The target is a TNase-like domain-containing protein from Variovorax.

Target sequence: MLSATLFCLVVAISDGDSLRVRCGEPGAYRQLTVRLHAIDAPELKQPFGRRAKQALSQMAYRKTARLDCKHDEDRYHRRVCRVQVAPNSCSEARCAKTLDAGLAMLTVGMAWWSRAYADEQSLTERGQYEFAEFEAKARRAGLWADRRPVPPWRWRAEHPRPR

Starting minibinder: MELTEKEKKVVKEFMDEFAAMYGGLTDPEYLIKKPPEVRKAFGRAFIAFLEENGVKELAKKVKEDLTDEDIKKIYANYKAAQ

The predicted pose of the binder on its target:
């Protein structure tokens, strides 16, 4: 239940809403899988899935990220967190981590806002995420260029994985 | 709308975040021309930001269905602070 702020190096991008980070100090490093809070990106095999992965990689790969996580890691060392990194426009080592990666994924049209988890967002965050999704749709950005985009939760239901 | 100095600062902070997200969108016509649902979403985001940043009296006065004049005033405040 304890909310925590962590600063971790992004060491891999798994898909458009998941990345792996290395946290801690020399001699005590550990890795976590982080799912971006409140968004749902296309699955890798789904249309736009690889583009969504590429978009997240372009903004976050090999950067130090600030992670704000509401819940402890699960049994598989996974956490759901808000992820902030320095924007690409700032090339200095000490750049402020002002880019919310989840919000940016919505803005470029590479993820859906997951309203099922909106109650865990602040009012400001909900407003920003809602606006970003509506505005991306209006521009036909990314996945919204498709006339009938399939949301990832529907894709998963139609393409279940074997146990 | 006439804004206190605190309100002007918070409105500028909102627009700093908005501009960073959209690459420095400073022309109010961009938002004015958006479909009503996008404009209302902007209004809701604006109200939420005001509430969470200590200018609740302004937040109570602002309607999510912002007029063109409201949008122009928000942008004008931002330009004046640049």
């Amino acid at each position: 239940m304890l909310s925590a702020t962590l600063f971790c190096l992004v060491v891999a991008i798994s898909d458009g809403d998941s990345l792996r980070v290395r946290c801690g100090e020399p001699g005590a490093y550990r890795q976590l899988t982080v799912r971006l809070h409140a968004i749902d990106a296309p699955e890798l095999k789904q249309p736009f899935g690889r583009r969504a992965k590429q978009a997240l990689s372009q903004m976050a790969y090999r950067k130090t990220a600030r992670l704000d996580c509401k819940h402890d890691e699960d049994r598989y060392h996974r956490r759901v967190c808000r992820v902030q990194v320095a924007p690409n426009s700032c090339s200095e080592a000490r750049c402020a981590k002002t880019l919310d990666a989840g919000l940016a994924m919505l803005t470029v049209g590479m993820a859906w806002w997951s309203r099922a988890y909106a109650d865990e967002q602040s009012l400001t965050e909900r407003g920003q995420y809602e606006f970003a999704e509506f505005e991306a749709k209006a521009r036909r950005a990314g996945l919204w260029a498709d006339r009938r985009p399939v949301p990832p939760w529907r894709w998963r239901a139609e393409h279940p994985r074997p146990r | 709308m006439e804004l206190t100095e605190k309100e002007k600062k918070v409105v500028k902070e909102f627009m700093d975040e908005f501009a960073a997200m959209y690459g420095g969108l400073t022309d109010p016509e961009y938002l004015i021309k958006k479909p009503p649902e996008v404009r209302k979403a902007f209004g809701r985001a604006f109200i939420a930001f005001l509430e969470e940043n200590g200018v609740k009296e302004l937040a109570k006065k602002v309607k999510e269905d912002l007029t063109d004049e409201d949008i122009k005033k928000i942008y004008a405040n931002y330009k004046a602070a640049q």

All structures and binding changes here are computed predictions, not measurements.

We begin with L31M, in the binder's second helix, where L31 rests against the target's F131. True or false: L31M weakens predicted binding.

Prediction: False, the modelled binding strengthens, and this candidate becomes the running best. M31 still meets F131, and binder E52 gains a contact with target S122. Flexible methionine may settle more easily against the ring.

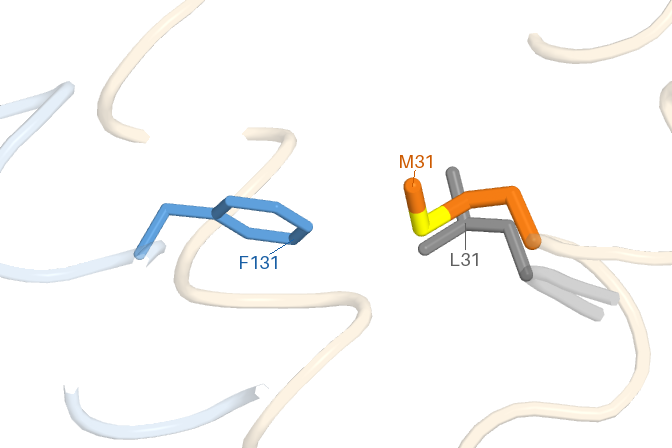
L31M beside target F131, with the old side chain gray, the new one orange and target residues blue. Each close-up shows one of several predicted models, with close polar atoms joined by dashes; the text counts only contacts that most of the models share.

Binder M21 touches target L103 and A104, while binder R44 forms a salt bridge with target E130. True or false: M21F+R44N would be expected to outperform the running best.

Prediction: False, it would underperform badly. F21 keeps the same partners, but N44 hardly reaches E130. Losing the charge pair is a plausible cause, though the rigid phenylalanine may contribute.

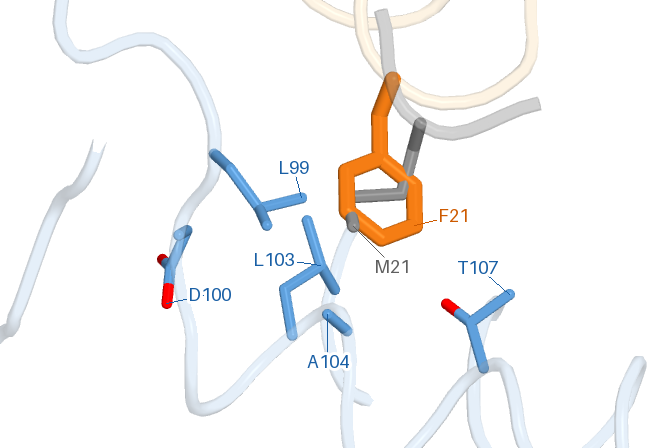
M21F near target L103, A104 and T107.

Binder F18 and F49 lie against target F131 and T124, respectively. Binder K34 pairs with target E135 but sits near the like-charged R139. Does F18L+K34M+F49Y retain, exceed or fall short of the running best's predicted binding?

Prediction: It exceeds it, and all three mutations carry forward. L18 and Y49 keep their partners, M34 just grazes target A138, and binder L25 now reaches F131. Relief of charge repulsion may offset the lost salt bridge, but no mutation can be credited alone.

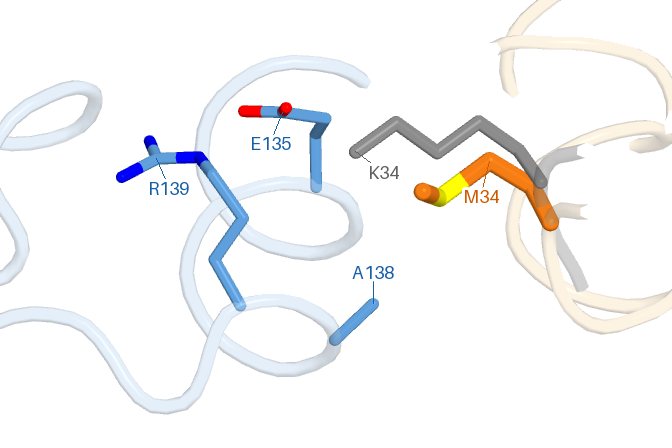
K34M with target E135, A138 and R139.

Binder Y22 contacts target T107 and E135, and binder V38 nestles among target F131, F134 and E135. True or false: Y22A+V38W makes a weaker predicted binder.

Prediction: True, it is computed to be far weaker, with no reliable placement on the target. Tryptophan may overfill the valine's space, while alanine gives up the tyrosine's packing surface.

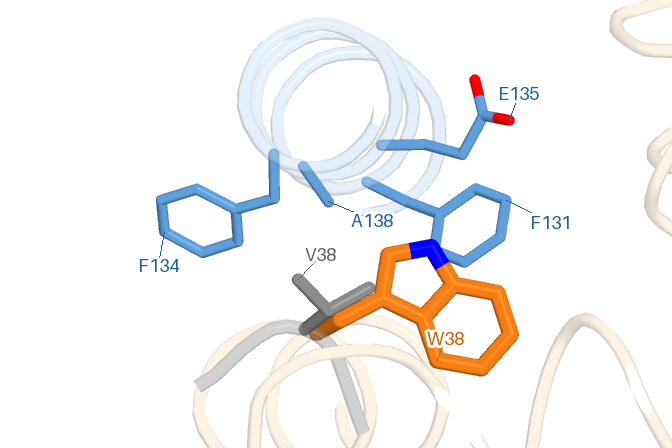
V38W with target F131, F134, E135 and A138.

N53, in the binder's third helix, only brushes target T124. True or false: N53I would beat the running best in modelled binding.

Prediction: False, it would trail far behind. I53 makes no consistent target contact, and so small a change in contacts does not explain so large a drop.

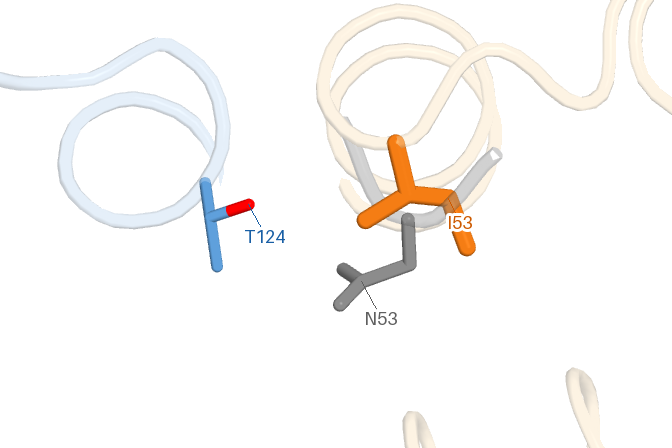
N53I near target T124.

Binder E17 hydrogen-bonds to target Q128, and binder R44 pairs with target E130. Binder E52 lies against target L123 and T124, hydrogen-bonding to both backbones and the threonine side chain. Does E17Y+R44H+E52L retain, exceed or fall short of the running best's computed binding?

Prediction: It falls far short, and no convincing complex emerges. Leucine's side chain cannot accept hydrogen bonds and histidine is mostly uncharged, so lost polar anchoring is a likely reason.

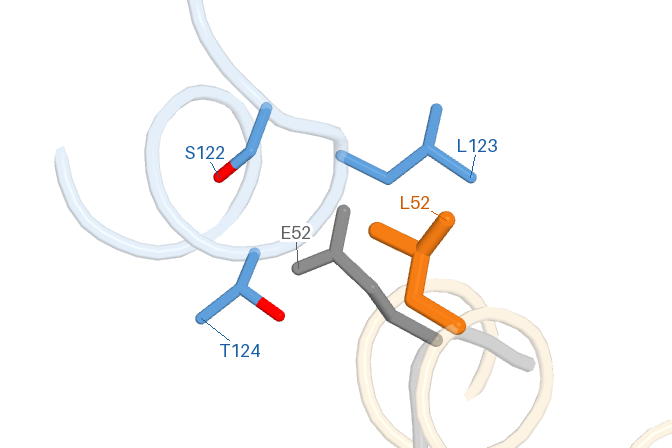
E52L by target S122, L123 and T124, with the variant laid onto the earlier design's pose.

Binder Y22 touches target T107 and E135, while A45, in the binder's third helix, faces target G127. True or false: Y22L+A45F weakens predicted binding.

Prediction: False, the modelled binding is stronger, and both mutations join the running best. F45 spans target G127, Q128 and F131, L22 keeps only E135, and binder L25 leaves F131. Glycine has no side chain, so it probably leaves a hollow that a ring can fill, although L22 may also help.

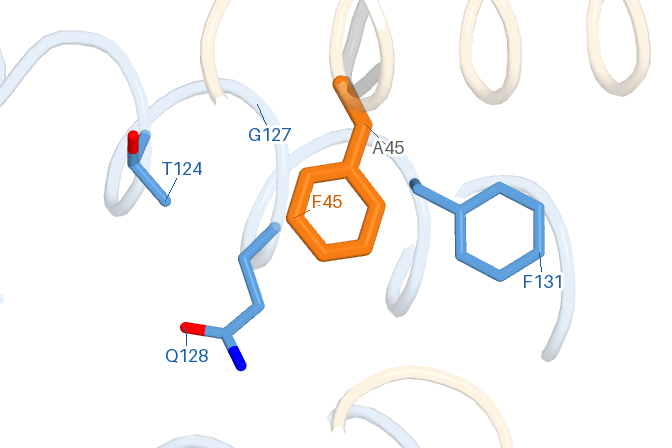
A45F with target T124, G127, Q128 and F131.

Now take F45Q, replacing the ring that covers target G127, Q128 and F131. True or false: this candidate would be expected to outperform the running best.

Prediction: False, it would underperform. Q45 reaches the same residues, which suggests that reach is not enough and that a flat, nonpolar ring suits this patch better than an amide.

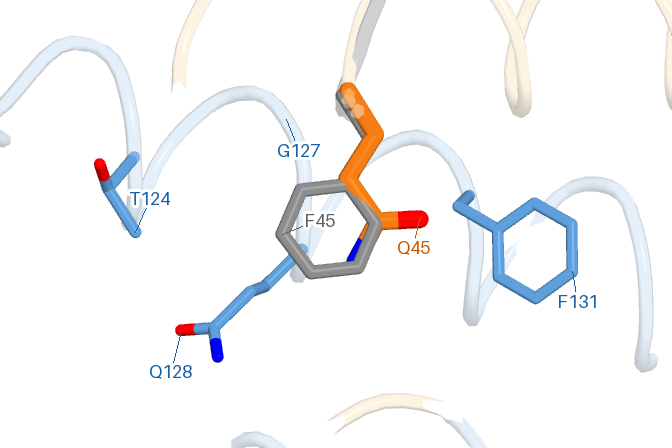
F45Q with target T124, G127, Q128 and F131.

M31L restores the original leucine where binder M31 meets target F131. Does it retain, exceed or fall short of the running best's predicted binding?

Prediction: It retains it, and the running best keeps M31. L31 still touches F131, while binder E17 loses its hydrogen bond to target Q128 and binder M21 loses target A132. Methionine's earlier advantage apparently depends on the surrounding residues.

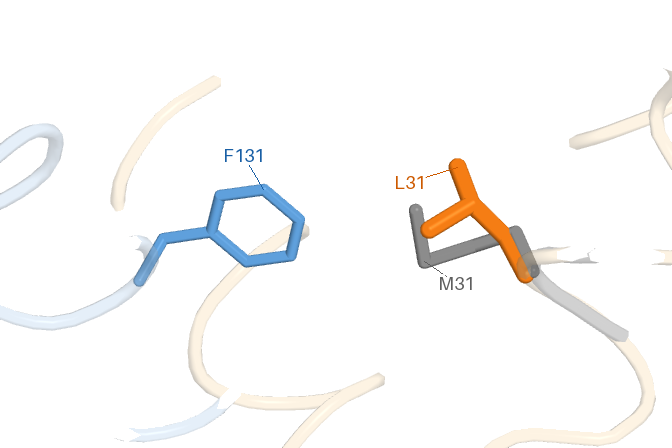
M31L beside target F131.

Binder V38 sits among target F131, F134 and E135, while binder R44 and Y49 meet target E130 and T124, respectively. True or false: V38Y+R44V+Y49R makes a weaker predicted binder.

Prediction: True, the computed binding is far weaker, and the binder has no dependable placement. Crowding at position 38, the missing salt bridge and a new charge at position 49 could each contribute.

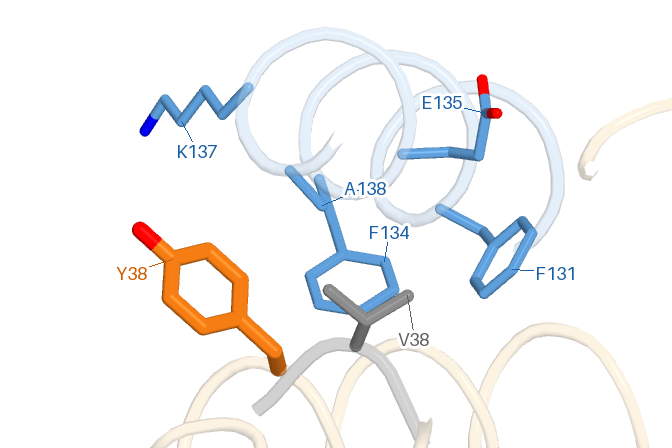
V38Y with target F131, F134, E135 and A138.

Binder F45 covers target G127, Q128 and F131. Binder A48 touches target L123 and makes a backbone hydrogen bond to T124. True or false: F45N+A48Q would beat the running best in modelled binding.

Prediction: False, it would do far worse, leaving the bound arrangement uncertain. Short, polar asparagine probably cannot replace the ring's packing, and glutamine may crowd a close approach between the chains.

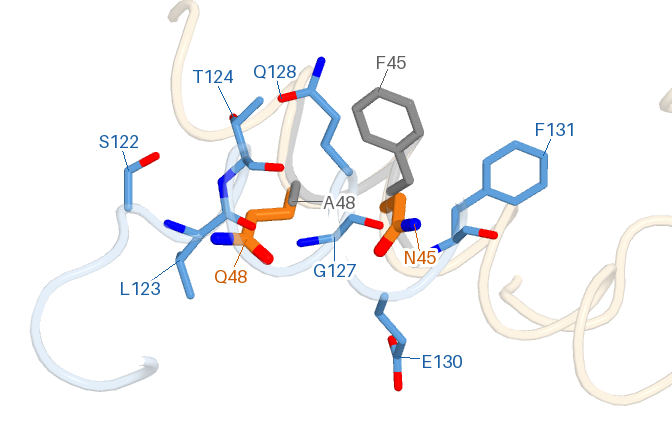
F45N+A48Q near target L123, T124, G127 and F131, with the variant laid onto the earlier design's pose.

Binder E37 leans on target F134, binder F45 covers the target's G127 patch, and binder E52 hydrogen-bonds to target L123 and T124. Does E37D+F45L+E52F retain, exceed or fall short of the running best's expected binding?

Prediction: It falls well short, a large drop with no trustworthy complex. Phenylalanine cannot reproduce E52's hydrogen bonds, and the smaller side chains at 37 and 45 may loosen the packing.

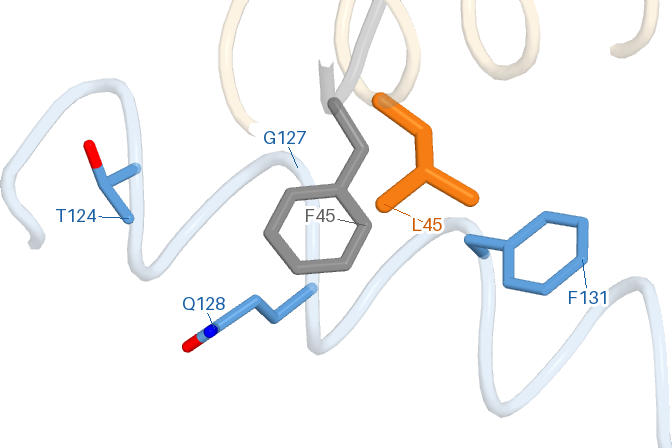
F45L with target T124, G127, Q128 and F131.

A41, in the binder's third helix, tucks against target F131 and F134. True or false: A41L weakens predicted binding.

Prediction: True, the modelled binding weakens, even though L41 keeps both partners and adds target E130. The extra bulk may hold the helices apart, so more contact need not mean a better fit.

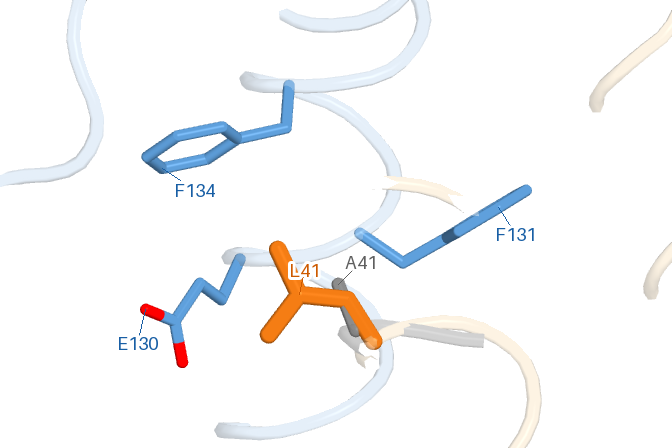
A41L with target E130, F131 and F134.

A81, in the binder's fifth helix, has no lasting contact with the target. True or false: A81S would be expected to outperform the running best.

Prediction: False, the two would roughly tie, and A81 stays. S81 is also away from the interface. Binder E17 again loses its hydrogen bond to target Q128 at little cost, suggesting that bond is dispensable.

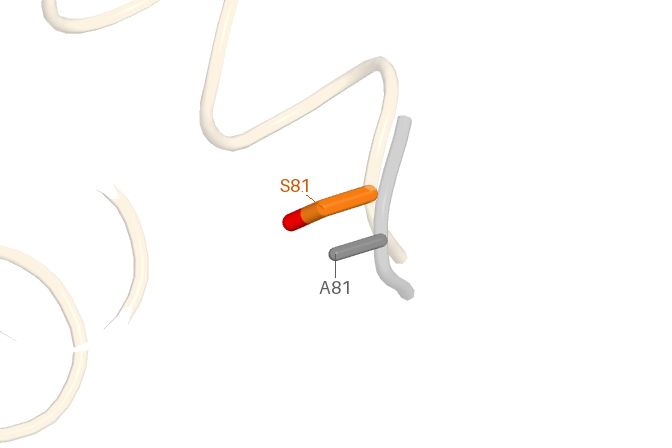
A81S, with no target residue close enough to draw.

Binder L22 touches target E135, binder A41 meets target F131 and F134, and binder Y49 rests on target T124. Does L22R+A41W+Y49F retain, exceed or fall short of the running best's computed binding?

Prediction: It falls far short, with no credible docking. Since leucine already seems too large at position 41, tryptophan is a likely culprit, though the other mutations cannot be cleared.

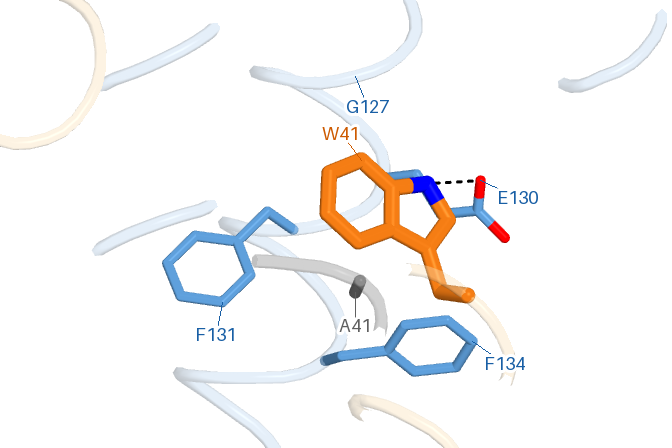
A41W with target G127, E130, F131 and F134.

The best design overall is therefore F18L+Y22L+L31M+K34M+A45F+F49Y, predicted to bind far better than the starting minibinder.

Final sequence: MELTEKEKKVVKEFMDELAAMLGGLTDPEYMIKMPPEVRKAFGRFFIAYLEENGVKELAKKVKEDLTDEDIKKIYANYKAAQ

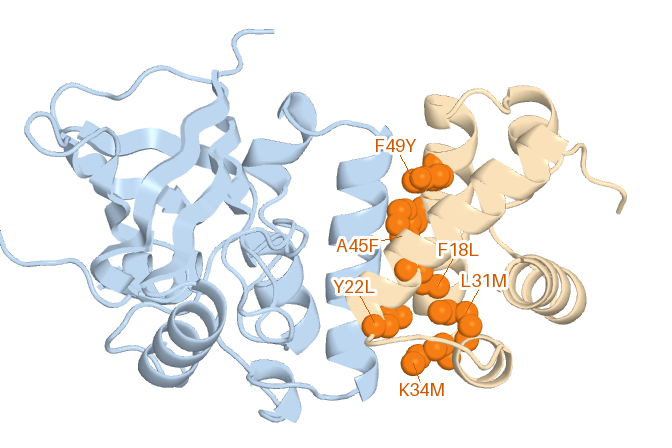
The final complex, with the target pale blue, the binder pale orange and side chains that differ from the start as orange spheres.

So what does this target want? The predictions favor a nonpolar surface around target F131, supplied by binder L18, M21, M31, V38, A41, F42 and F45. They prefer phenylalanine to glutamine at 45, opposite target G127, and alanine to leucine at 41. Position 31 accepts methionine or leucine in the final setting.

Around that core, they favor keeping binder R44 paired with target E130, and binder E52 hydrogen-bonded to target L123 and T124. They disfavor large rings at binder position 38. These three lessons are tentative because each comes from combined mutations. Isoleucine at binder position 53 is disfavored on its own, even though the asparagine it replaces scarcely meets the target.